A minibinder for Bursaphelenchus glutathione S-transferase kappa

One arginine on a helix of Bursaphelenchus glutathione S-transferase kappa draws a whole stretch of binder backbone around itself. It marks the site occupied by an 89-residue helical minibinder, whose variants we follow here. Every structure is a computer prediction, and every outcome is calculated from those structures rather than measured.

Target sequence: MTEGILDLYVDVVSPFAYLAYQIIKDHEASLKVKVNYHPVSMAAIFRLTKNTGPALVPLKFQYLRNNLVQLSEFWDMDPVILPAWFEERAPTMSPILPLRVITYIQHNYPDEFDRTIRAFWSRMFNEHKTNFLPADVEALLEELGFDPEIVNLAQSEENRRVLRDNVTNAVRQGAFGVPYMMLKRPGRDSQAFFGVESLPLMFKELGLVKSEPVIHAKL

Starting binder: MRKLTYEDVKKYSNMSEEDFDRLVELFDKLAGDDITVEDYDYDADEAYAIVEASDSPFARAAMYTLNQGLAGVMLDAEIMKEYIDYYAQ

Predicted starting complex, target first:
């Protein structure tokens, strides 16, 4: 029996979505809510909400790169290190094929979702390899033990509808980017959280107390 | 705004004029105020396919605008010239 629902919206191009996903997964049993994980197209959300990506503001990107390391350390996670090419090349690569494959696997092989989406993030942020070209996706699927024909199966109208529905639901819930979290509990107003930096607030709202000293309290 | 033309991009792309014209048509739709998620999915998918068929300064600039929610920027010749120059260096 769950005391509520947490909807987490993520895209594989976002290192902050990767970090948020790992934090939530590591604490999932303690959250005492049902967690739903939704792959979404960040580009679609930007267009539909008239938002833009952080890469358009160079000083903001500099801050976000440093912030990623700071948040990883705060959560006692291995640092998420951006590939050297990330700032120049990642915005010029389409994430839609990875997202369709991940959505296909989530729908047809739900027990495989976690290791699949982590593998896409790990290939980019731990191995510093691209995962956007069909050959990259096929290679990753074979490494995971899947039939690489999933690349073609993921292009079906039925699977595209699932991904579209994820985006529609995200925007309906107020998402303008990722990671985005919507917490719904009986007898309480819905609560939205955006970004890794909001997770301590969400954890406090759920009655979770981090057992480690607060870093800004004089470490 | 001066709208982007094929003449503006042909030095920085191996894209055919036919594909360029179709891409502009798709970006006109993608820049529309009333776009639905379904229209986005179909029009963006076709736009991605056209852009991905080429690896050029123009293709990279166009891909950037798709990924950043900037469909209207792709249609603006002056702004796109700056993006193309960035990727042409």
């Amino acid at each position: 029996m769950t005391e509520g629902i947490l909807d987490l919206y993520v895209d594989v191009v976002s290192p902050f979505a990767y970090l948020a996903y790992q934090i939530i997964k590591d604490h999932e049993a303690s959250l005492k809510v049902k967690v739903n994980y939704h792959p979404v197209s960040m580009a679609a959300i930007f267009r539909l909400t008239k938002n833009t990506g952080p890469a358009l503001v160079p000083l903001k990107f500099q801050y976000l790169r440093n912030n990623l390391v700071q948040l990883s350390e705060f959560w006692d996670m291995d640092p998420v290190i951006l590939p050297a090419w990330f700032e120049e090349r990642a915005p010029t690569m389409s994430p839609i094929l990875p997202l369709r494959v991940i959505t296909y696997i989530q729908h047809n092989y739900p027990d495989e979702f976690d290791r699949t989406i982590r593998a896409f993030w790990s290939r980019m942020f731990n191995e510093h390899k691209t995962n956007f070209l069909p050959a990259d996706v096929e290679a990753l699927l074979e490494e995971l033990g899947f039939d690489p024909e999933i690349v073609n199966l993921a292009q079906s109208e039925e699977n595209r509808r699932v991904l579209r529905d994820n985006v529609t639901n995200a925007v309906r819930q107020g998402a303008f980017g990722v990671p985005y979290m919507m917490l719904k509990r009986p007898g309480r107003d819905s609560q939205a959280f955006f970004g890794v930096e909001s997770l301590p607030l969400m954890f406090k709202e759920l009655g979770l107390v981090k057992s480690e000293p607060v870093i800004h309290a004089k470490l | 705004m001066r709208k982007l033309t094929y003449e503006d991009v042909k030095k920085y792309s191996n894209m055919s004029e036919e594909d360029f014209d179709r891409l502009v048509e798709l970006f006109d739709k993608l820049a529309g105020d009333d776009i639905t998620v379904e229209d986005y999915d179909y029009d963006a998918d076709e736009a991605y396919a056209i852009v991905e068929a080429s690896d050029s300064p123009f293709a990279r600039a166009a891909m950037y605008t798709l990924n950043q929610g900037l469909a209207g920027v792709m249609l603006d010749a002056e702004i796109m010239k700056e993006y193309i120059d960035y990727y042409a260096q």

That arginine is the target's Arg47, which hydrogen bonds to the backbone of binder residues Leu30, Ala31 and Gly32. The binder's helix 2 faces the target's Arg100, Arg160 and Arg164, while helix 3 lies along target loops around Gly53 and Pro91. Each variant is built on the current lead, the best design so far, and compared with it.

1. The variant E38D, Y42L, Q68Y gets a predicted verdict of severely impaired binding. On helix 2, Asp38 makes a salt bridge with the target's Arg164, but Leu42 loses the tyrosine's hydrogen bond to target Glu157. On helix 3, Tyr68 packs against the target's Phe46, Gly53 to Ala55 and Pro91, which glutamine only grazes. The contacts gained make so large a drop hard to explain, and the starting design remains the lead.

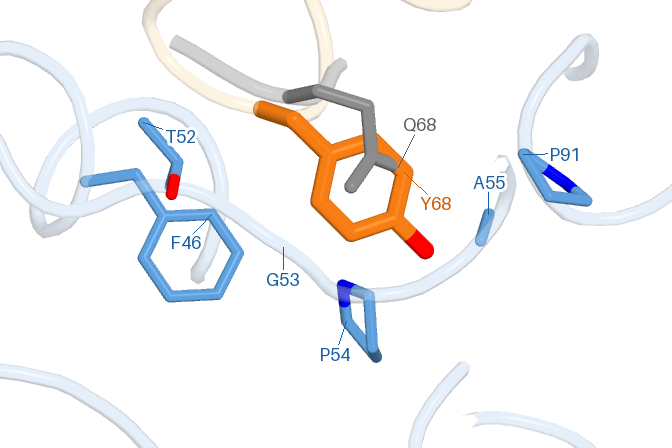
Q68Y beside the target's Phe46, Gly53, Pro54 and Pro91, with the old side chain gray, the new one orange and target residues blue. Each close-up shows one of several predicted models, with close polar atoms joined by dashes; only those that persist from model to model count as bonds in the text.

2. From what the model says, R60K with Q68M likely has little effect on binding. Lys60 on helix 3 still rests on the target's Thr92, without the arginine's close approach to the similarly charged target Arg89. Met68 packs against the target's Gly53, Ala55 and Pro91 and forms a backbone hydrogen bond with Gly53. Both changes look sensible, yet bring no clear gain, and neither is kept.

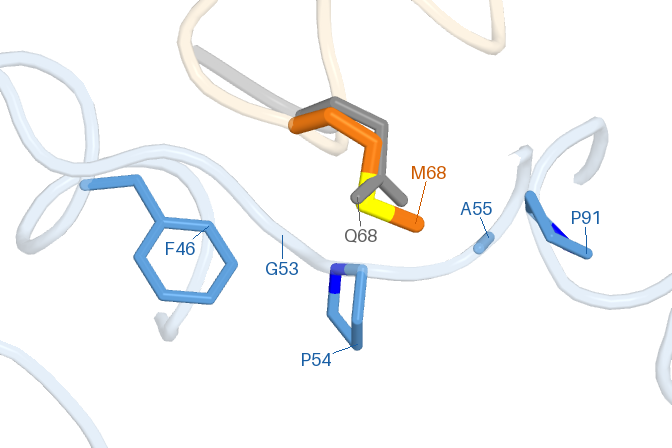
Q68M with the target's Gly53, Ala55 and Pro91.

3. The predicted affinity for L30I with Y42T is essentially unaltered. Ile30 on helix 1 retains the backbone hydrogen bond to the target's Arg47 and adds packing against it. Thr42 gives up the bond to target Glu157 and hardly reaches Arg160. Tyr42 therefore seems dispensable, unless the isoleucine is compensating. The lead stands.

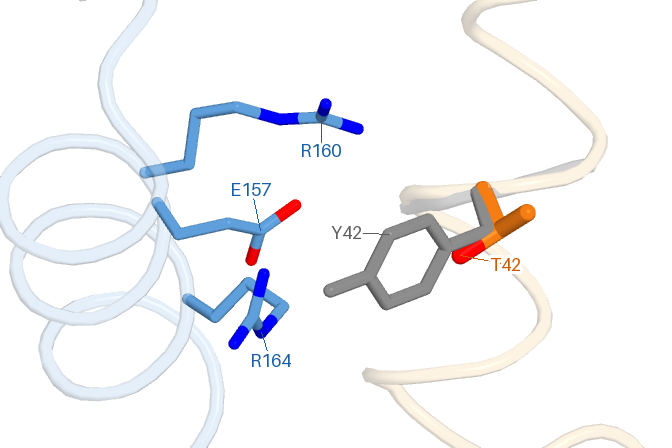
Y42T with the target's Glu157, Arg160 and Arg164.

4. When it comes to A31P with L66R, modelled binding gets worse. Pro31 keeps its backbone bond to the target's Arg47, but its binder neighbor Leu30 loses its own, perhaps because proline constrains the end of helix 1. Arg66 reaches target Ser94 with a hydrogen bond that leucine cannot make, while the binder's Met63 slips off target Met93. Either mutation could be responsible, and both are dropped.

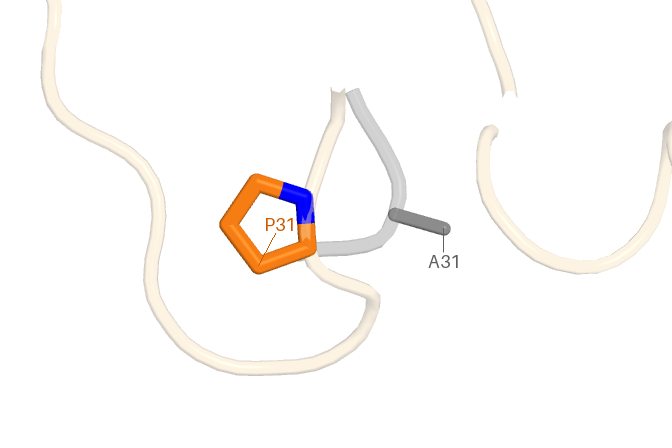
A31P, with the old binder laid onto the new pose and no target residue close enough to draw.

5. In the N67T, Q68H, L70K variant, the predicted grip on the target is about as strong as the current lead's. Thr67 holds the backbone of target Pro91 but lets go of Met93. His68 packs against the target's Gly53, Pro54 and Pro91 and bonds backbone to backbone with Gly53. In the following loop, Lys70 leans on target Thr52 as leucine does. Gains and losses may cancel, and nothing carries forward.

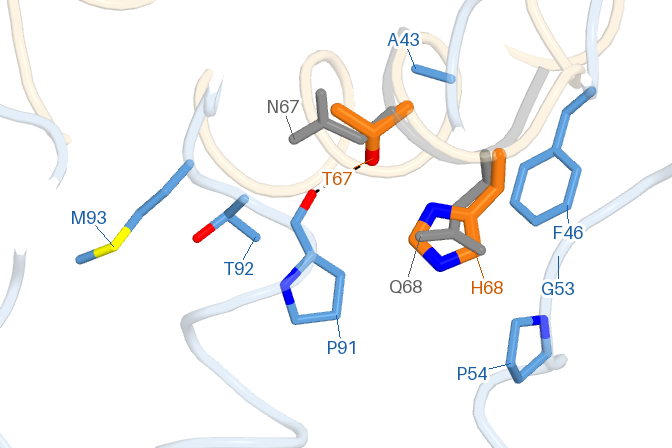
Q68H and N67T with the target's Gly53, Pro54, Pro91 and Met93.

6. For E38K, Y40H, L66Q, the computed verdict is a badly impaired binder. The model cannot place it reliably, so its contacts are unknown. In the lead, Glu38 lies against the target's Arg164, Tyr40 covers target Ala44 and Arg47, and Leu66 brushes target Ala43. Lysine beside an arginine is a plausible source of repulsion, though the other mutations may contribute. The variant is discarded.

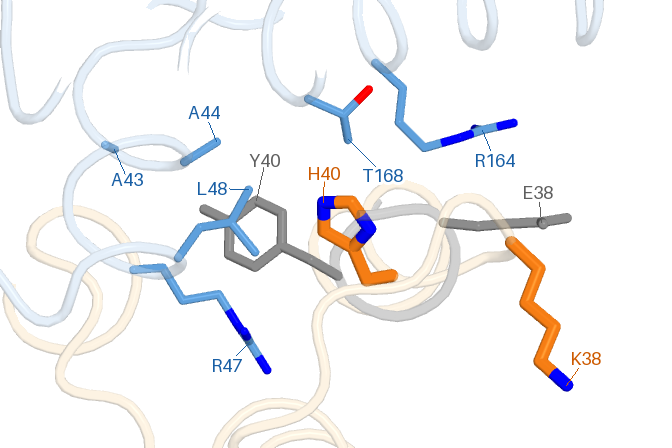
Y40H and E38K with the target's Ala44, Arg47 and Arg164.

7. According to the model, G32F, I35W and E38Q together likely diminish binding sharply. Phe32 loses glycine's backbone bond to the target's Arg47, and Trp35 only skims the arginine that isoleucine packs against. The binder's Ala31 also loses its bond, though its Asp33 picks one up. Bulky rings may distort this loop. Gln38 still touches target Arg164, but without a complementary charge. The lead is unchanged.

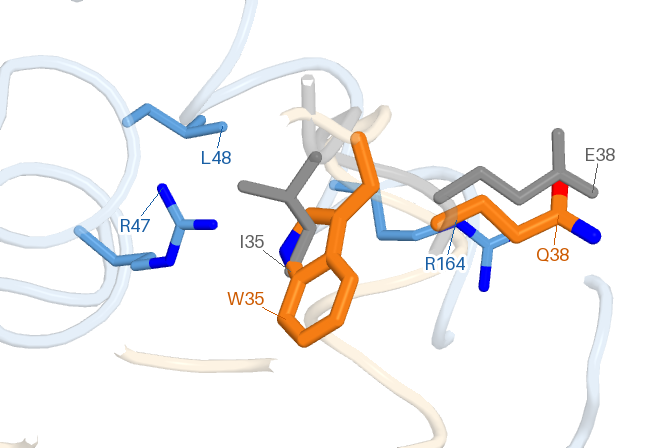
I35W and E38Q with the target's Arg47, Leu48 and Arg164.

8. Expected affinity for D41F with L70H is compromised. Asp41 on helix 2 forms salt bridges with the target's Arg100, Arg160 and Arg164, and phenylalanine trades these for packing on Ala44, Arg164 and Val167. The binder's Tyr42 also loses its contacts, and His70 nearly leaves target Thr52. Nonpolar packing is probably a poor substitute for an acid among arginines. Neither mutation is retained.

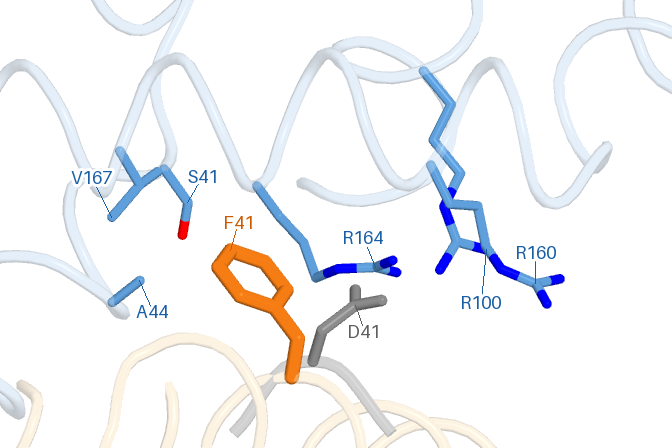
D41F with the target's Ala44, Arg100, Arg160, Arg164 and Val167.

9. With V37Y and E38Q, predicted binding gets much worse. Tyr37 on helix 2 keeps valine's contacts with the target's Leu48, Arg164 and Val167 and adds Ala44, while Gln38 stays against Arg164. No lost contact accounts for the drop. The ring may crowd a spot suited to valine, or the glutamate may be missed, since E38Q also appears in variant 7. The lead stays.

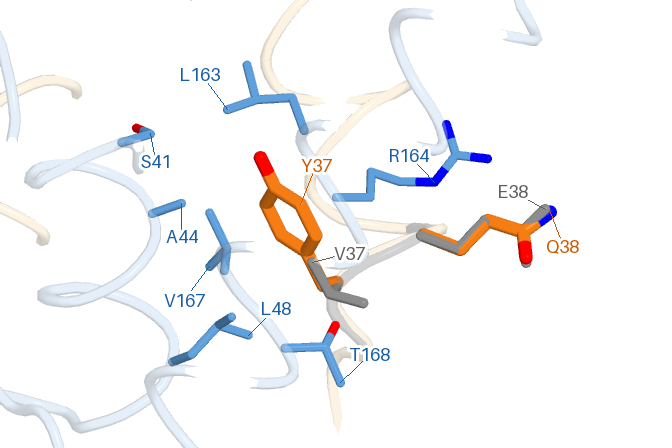
V37Y and E38Q with the target's Ala44, Leu48, Arg164 and Val167.

10. The A31L, D41N, R60I variant is predicted to hold the target far more weakly than the current lead. No trustworthy pose emerges. Asn41 removes the charge facing the target's arginine cluster, which makes it a natural suspect. However, Leu31 also adds bulk near target Arg47, and Ile60 puts a branched side chain where arginine meets target Thr92. All are set aside.

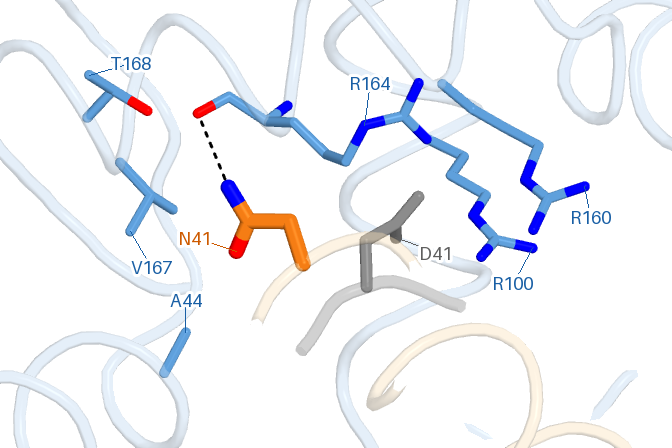
D41N with the target's Arg100, Arg160 and Arg164.

11. The variant Y40F with A71P earns a predicted verdict of improved binding. Shedding the hydroxyl leaves Phe40 on the target's Ala44 and Arg47 and adds contact with Ala43, a small nonpolar surface that plausibly suits a plain ring. Pro71 on helix 4 packs against target Arg47, where alanine has no steady contact. The credit cannot be divided, and both mutations enter the new lead.

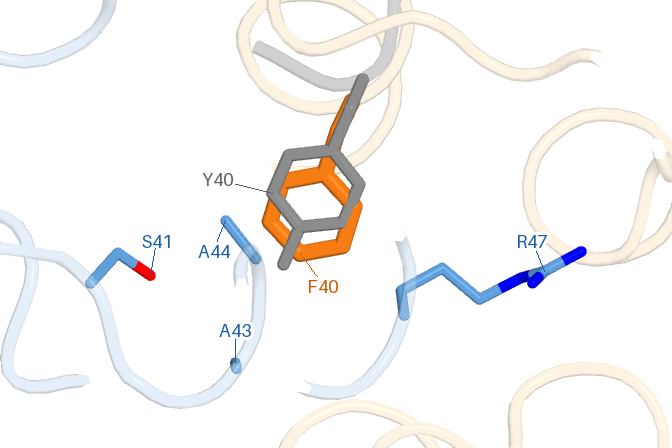
Y40F with the target's Ala43, Ala44 and Arg47.

12. The model suggests that Y42N with Q68Y likely diminishes binding. Asn42 hydrogen bonds to the target's Arg160, replacing the tyrosine's packing there and its bond to Glu157. In the current lead, Gln68 now hydrogen bonds to the backbone of target Gly53 and touches Leu56. Tyr68 spreads over the target's Gly53 to Ala55 and Pro91 but gives up that bonding, which may be part of the cost. Neither mutation is adopted.

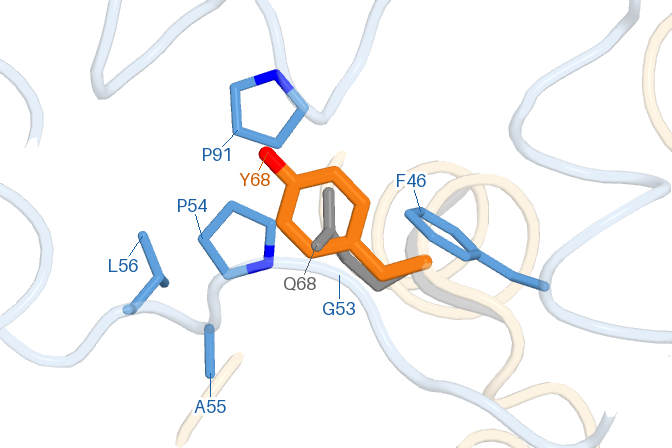
Q68Y with the target's Gly53, Pro54, Ala55, Leu56 and Pro91.

13. Computed affinity for Q68M, L70R, I79K is improved. Met68 keeps the backbone bond with target Gly53 and packs on Pro91. Arg70 hydrogen bonds to target Thr52, which leucine merely touches, while position 79 on helix 5 makes no steady contact before or after. The binder's Tyr64 gains a bond to the backbone of target Pro54, and its Tyr86 meets target Leu56. Since Q68M brings no clear gain in variant 2, the combination may be what matters. This becomes the current lead.

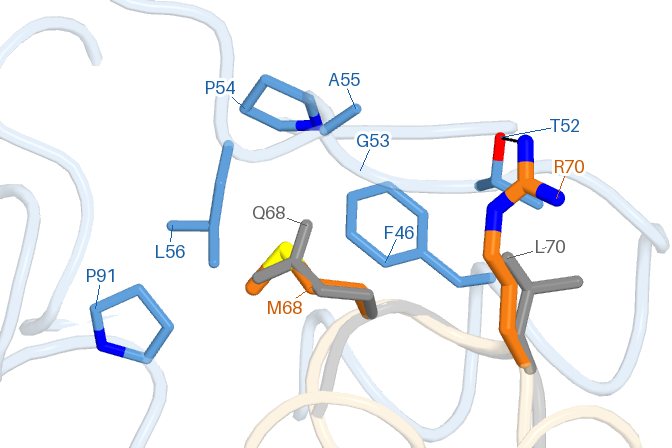
Q68M and L70R with the target's Thr52, Gly53, Leu56 and Pro91.

14. As for G32A, D33E, D43N, modelled binding stays about where it is. Ala32 preserves the backbone bond to target Arg47, so the loop apparently accepts a small side chain. The longer Glu33 forms a salt bridge with target Lys50, which aspartate scarcely reaches, but no net benefit shows. Binder position 43 has no steady contact either way. The lead is retained.

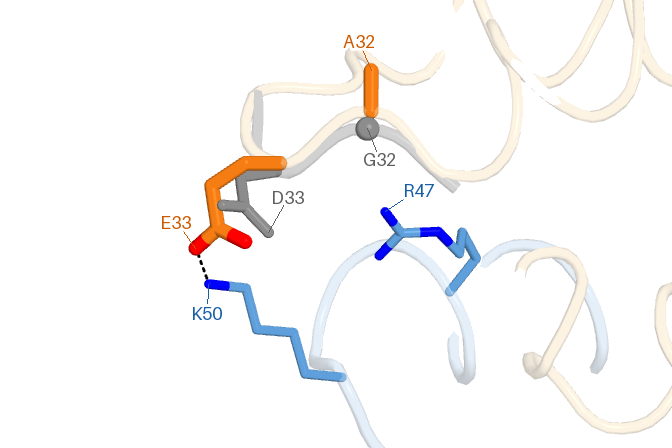
D33E and G32A with the target's Arg47 and Lys50.

15. In the D39T, L66I, D85E variant, binding is expected to be about as strong as in the current lead. Binder positions 39 and 85 make no lasting contact before or after, and Ile66 only brushes target Ala43, as leucine does. Their peripheral placement probably explains the tolerance. None is carried forward.

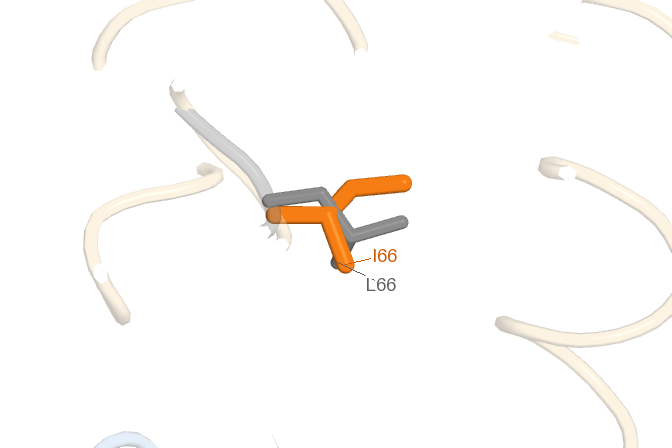
L66I, with no target residue close enough to draw.

16. For D33E, D41E, N67L, the predicted verdict is an equivalent binder. Glu41 maintains the salt bridges to the target's Arg100, Arg160 and Arg164, suggesting that charge matters more here than length. Glu33 again reaches target Lys50. Leu67 exchanges hydrogen bonds to the backbone of target Pro91 and Met93 for packing along Thr92 to Ser94, apparently a tolerable trade. The lead holds.

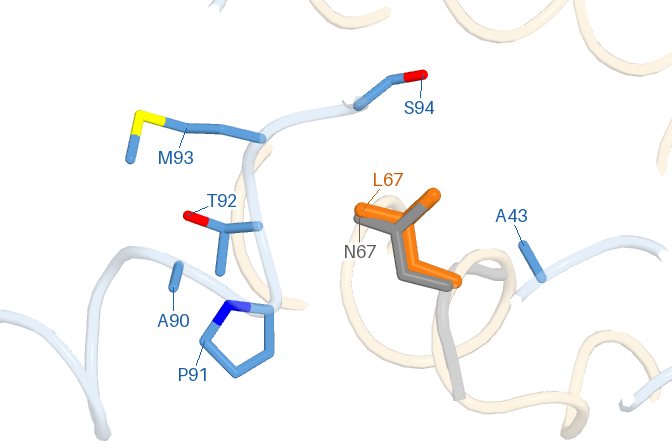
N67L with the target's Pro91, Thr92, Met93 and Ser94.

17. By the model's account, M68Y, G69R and R70F together likely leave binding much the same. Tyr68 keeps methionine's contacts, including the backbone bond with target Gly53, and adds the target's Met42 and Pro54. Phe70 abandons target Thr52 for Arg47, while Arg69 packs on Thr52, which glycine only grazes. Tyrosine can evidently fit at 68, so its size alone seems not to explain variants 1 and 12. These mutations are not kept.

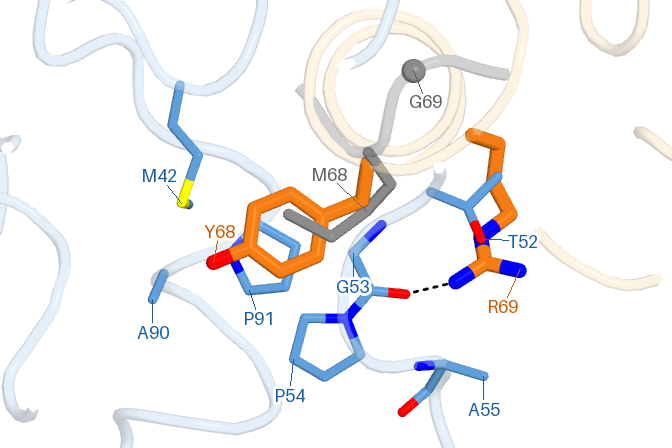
M68Y and G69R with the target's Met42, Thr52, Gly53, Pro54 and Pro91.

The best design overall is variant 13, carrying Y40F, Q68M, L70R, A71P and I79K. Its interface is modelled with confidence, and its predicted binding is far better than the starting design's.

Final binder: MRKLTYEDVKKYSNMSEEDFDRLVELFDKLAGDDITVEDFDYDADEAYAIVEASDSPFARAAMYTLNMGRPGVMLDAEKMKEYIDYYAQ

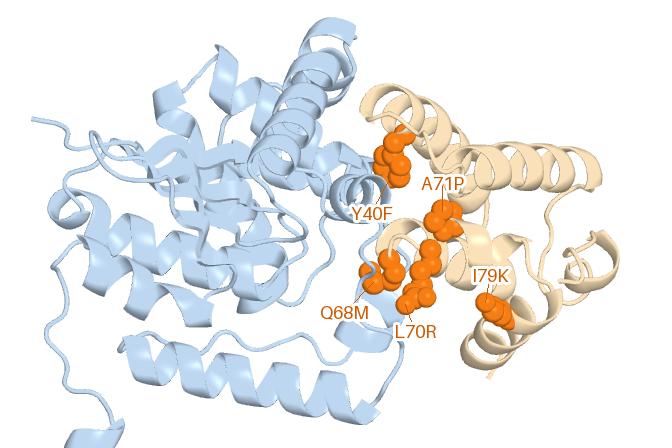
The final complex, with the target pale blue, the binder pale orange and side chains that differ from the start as orange spheres.

What does this target want? The predictions favor enclosing its Arg47 with the backbone of binder residues 30 to 32 and the nonpolar side chains of Ile35, Phe40 and Pro71. They favor an acid at binder position 41, either aspartate or glutamate, facing the target's Arg100, Arg160 and Arg164. The binder's Asp45 and Glu38 accompany it, with a compact Val37 against target Leu48 and Val167.

Along the target's loops, the favored design lays Met63 and Tyr64 against the Pro91 to Ser94 stretch, with hydrogen bonding or nonpolar packing at binder position 67. Met68 bonds through its backbone to target Gly53, and Arg70 holds target Thr52, although other combinations here fare similarly.

The predictions argue against removing the charge at binder position 41, replacing Glu38 even with aspartate, changing Ala31 to proline or leucine, or placing large rings at 32, 35 and 37. Each warning comes from mutations made in combination, so it marks a suspect rather than a proven cause. Extra contacts alone are no guarantee of better predicted binding.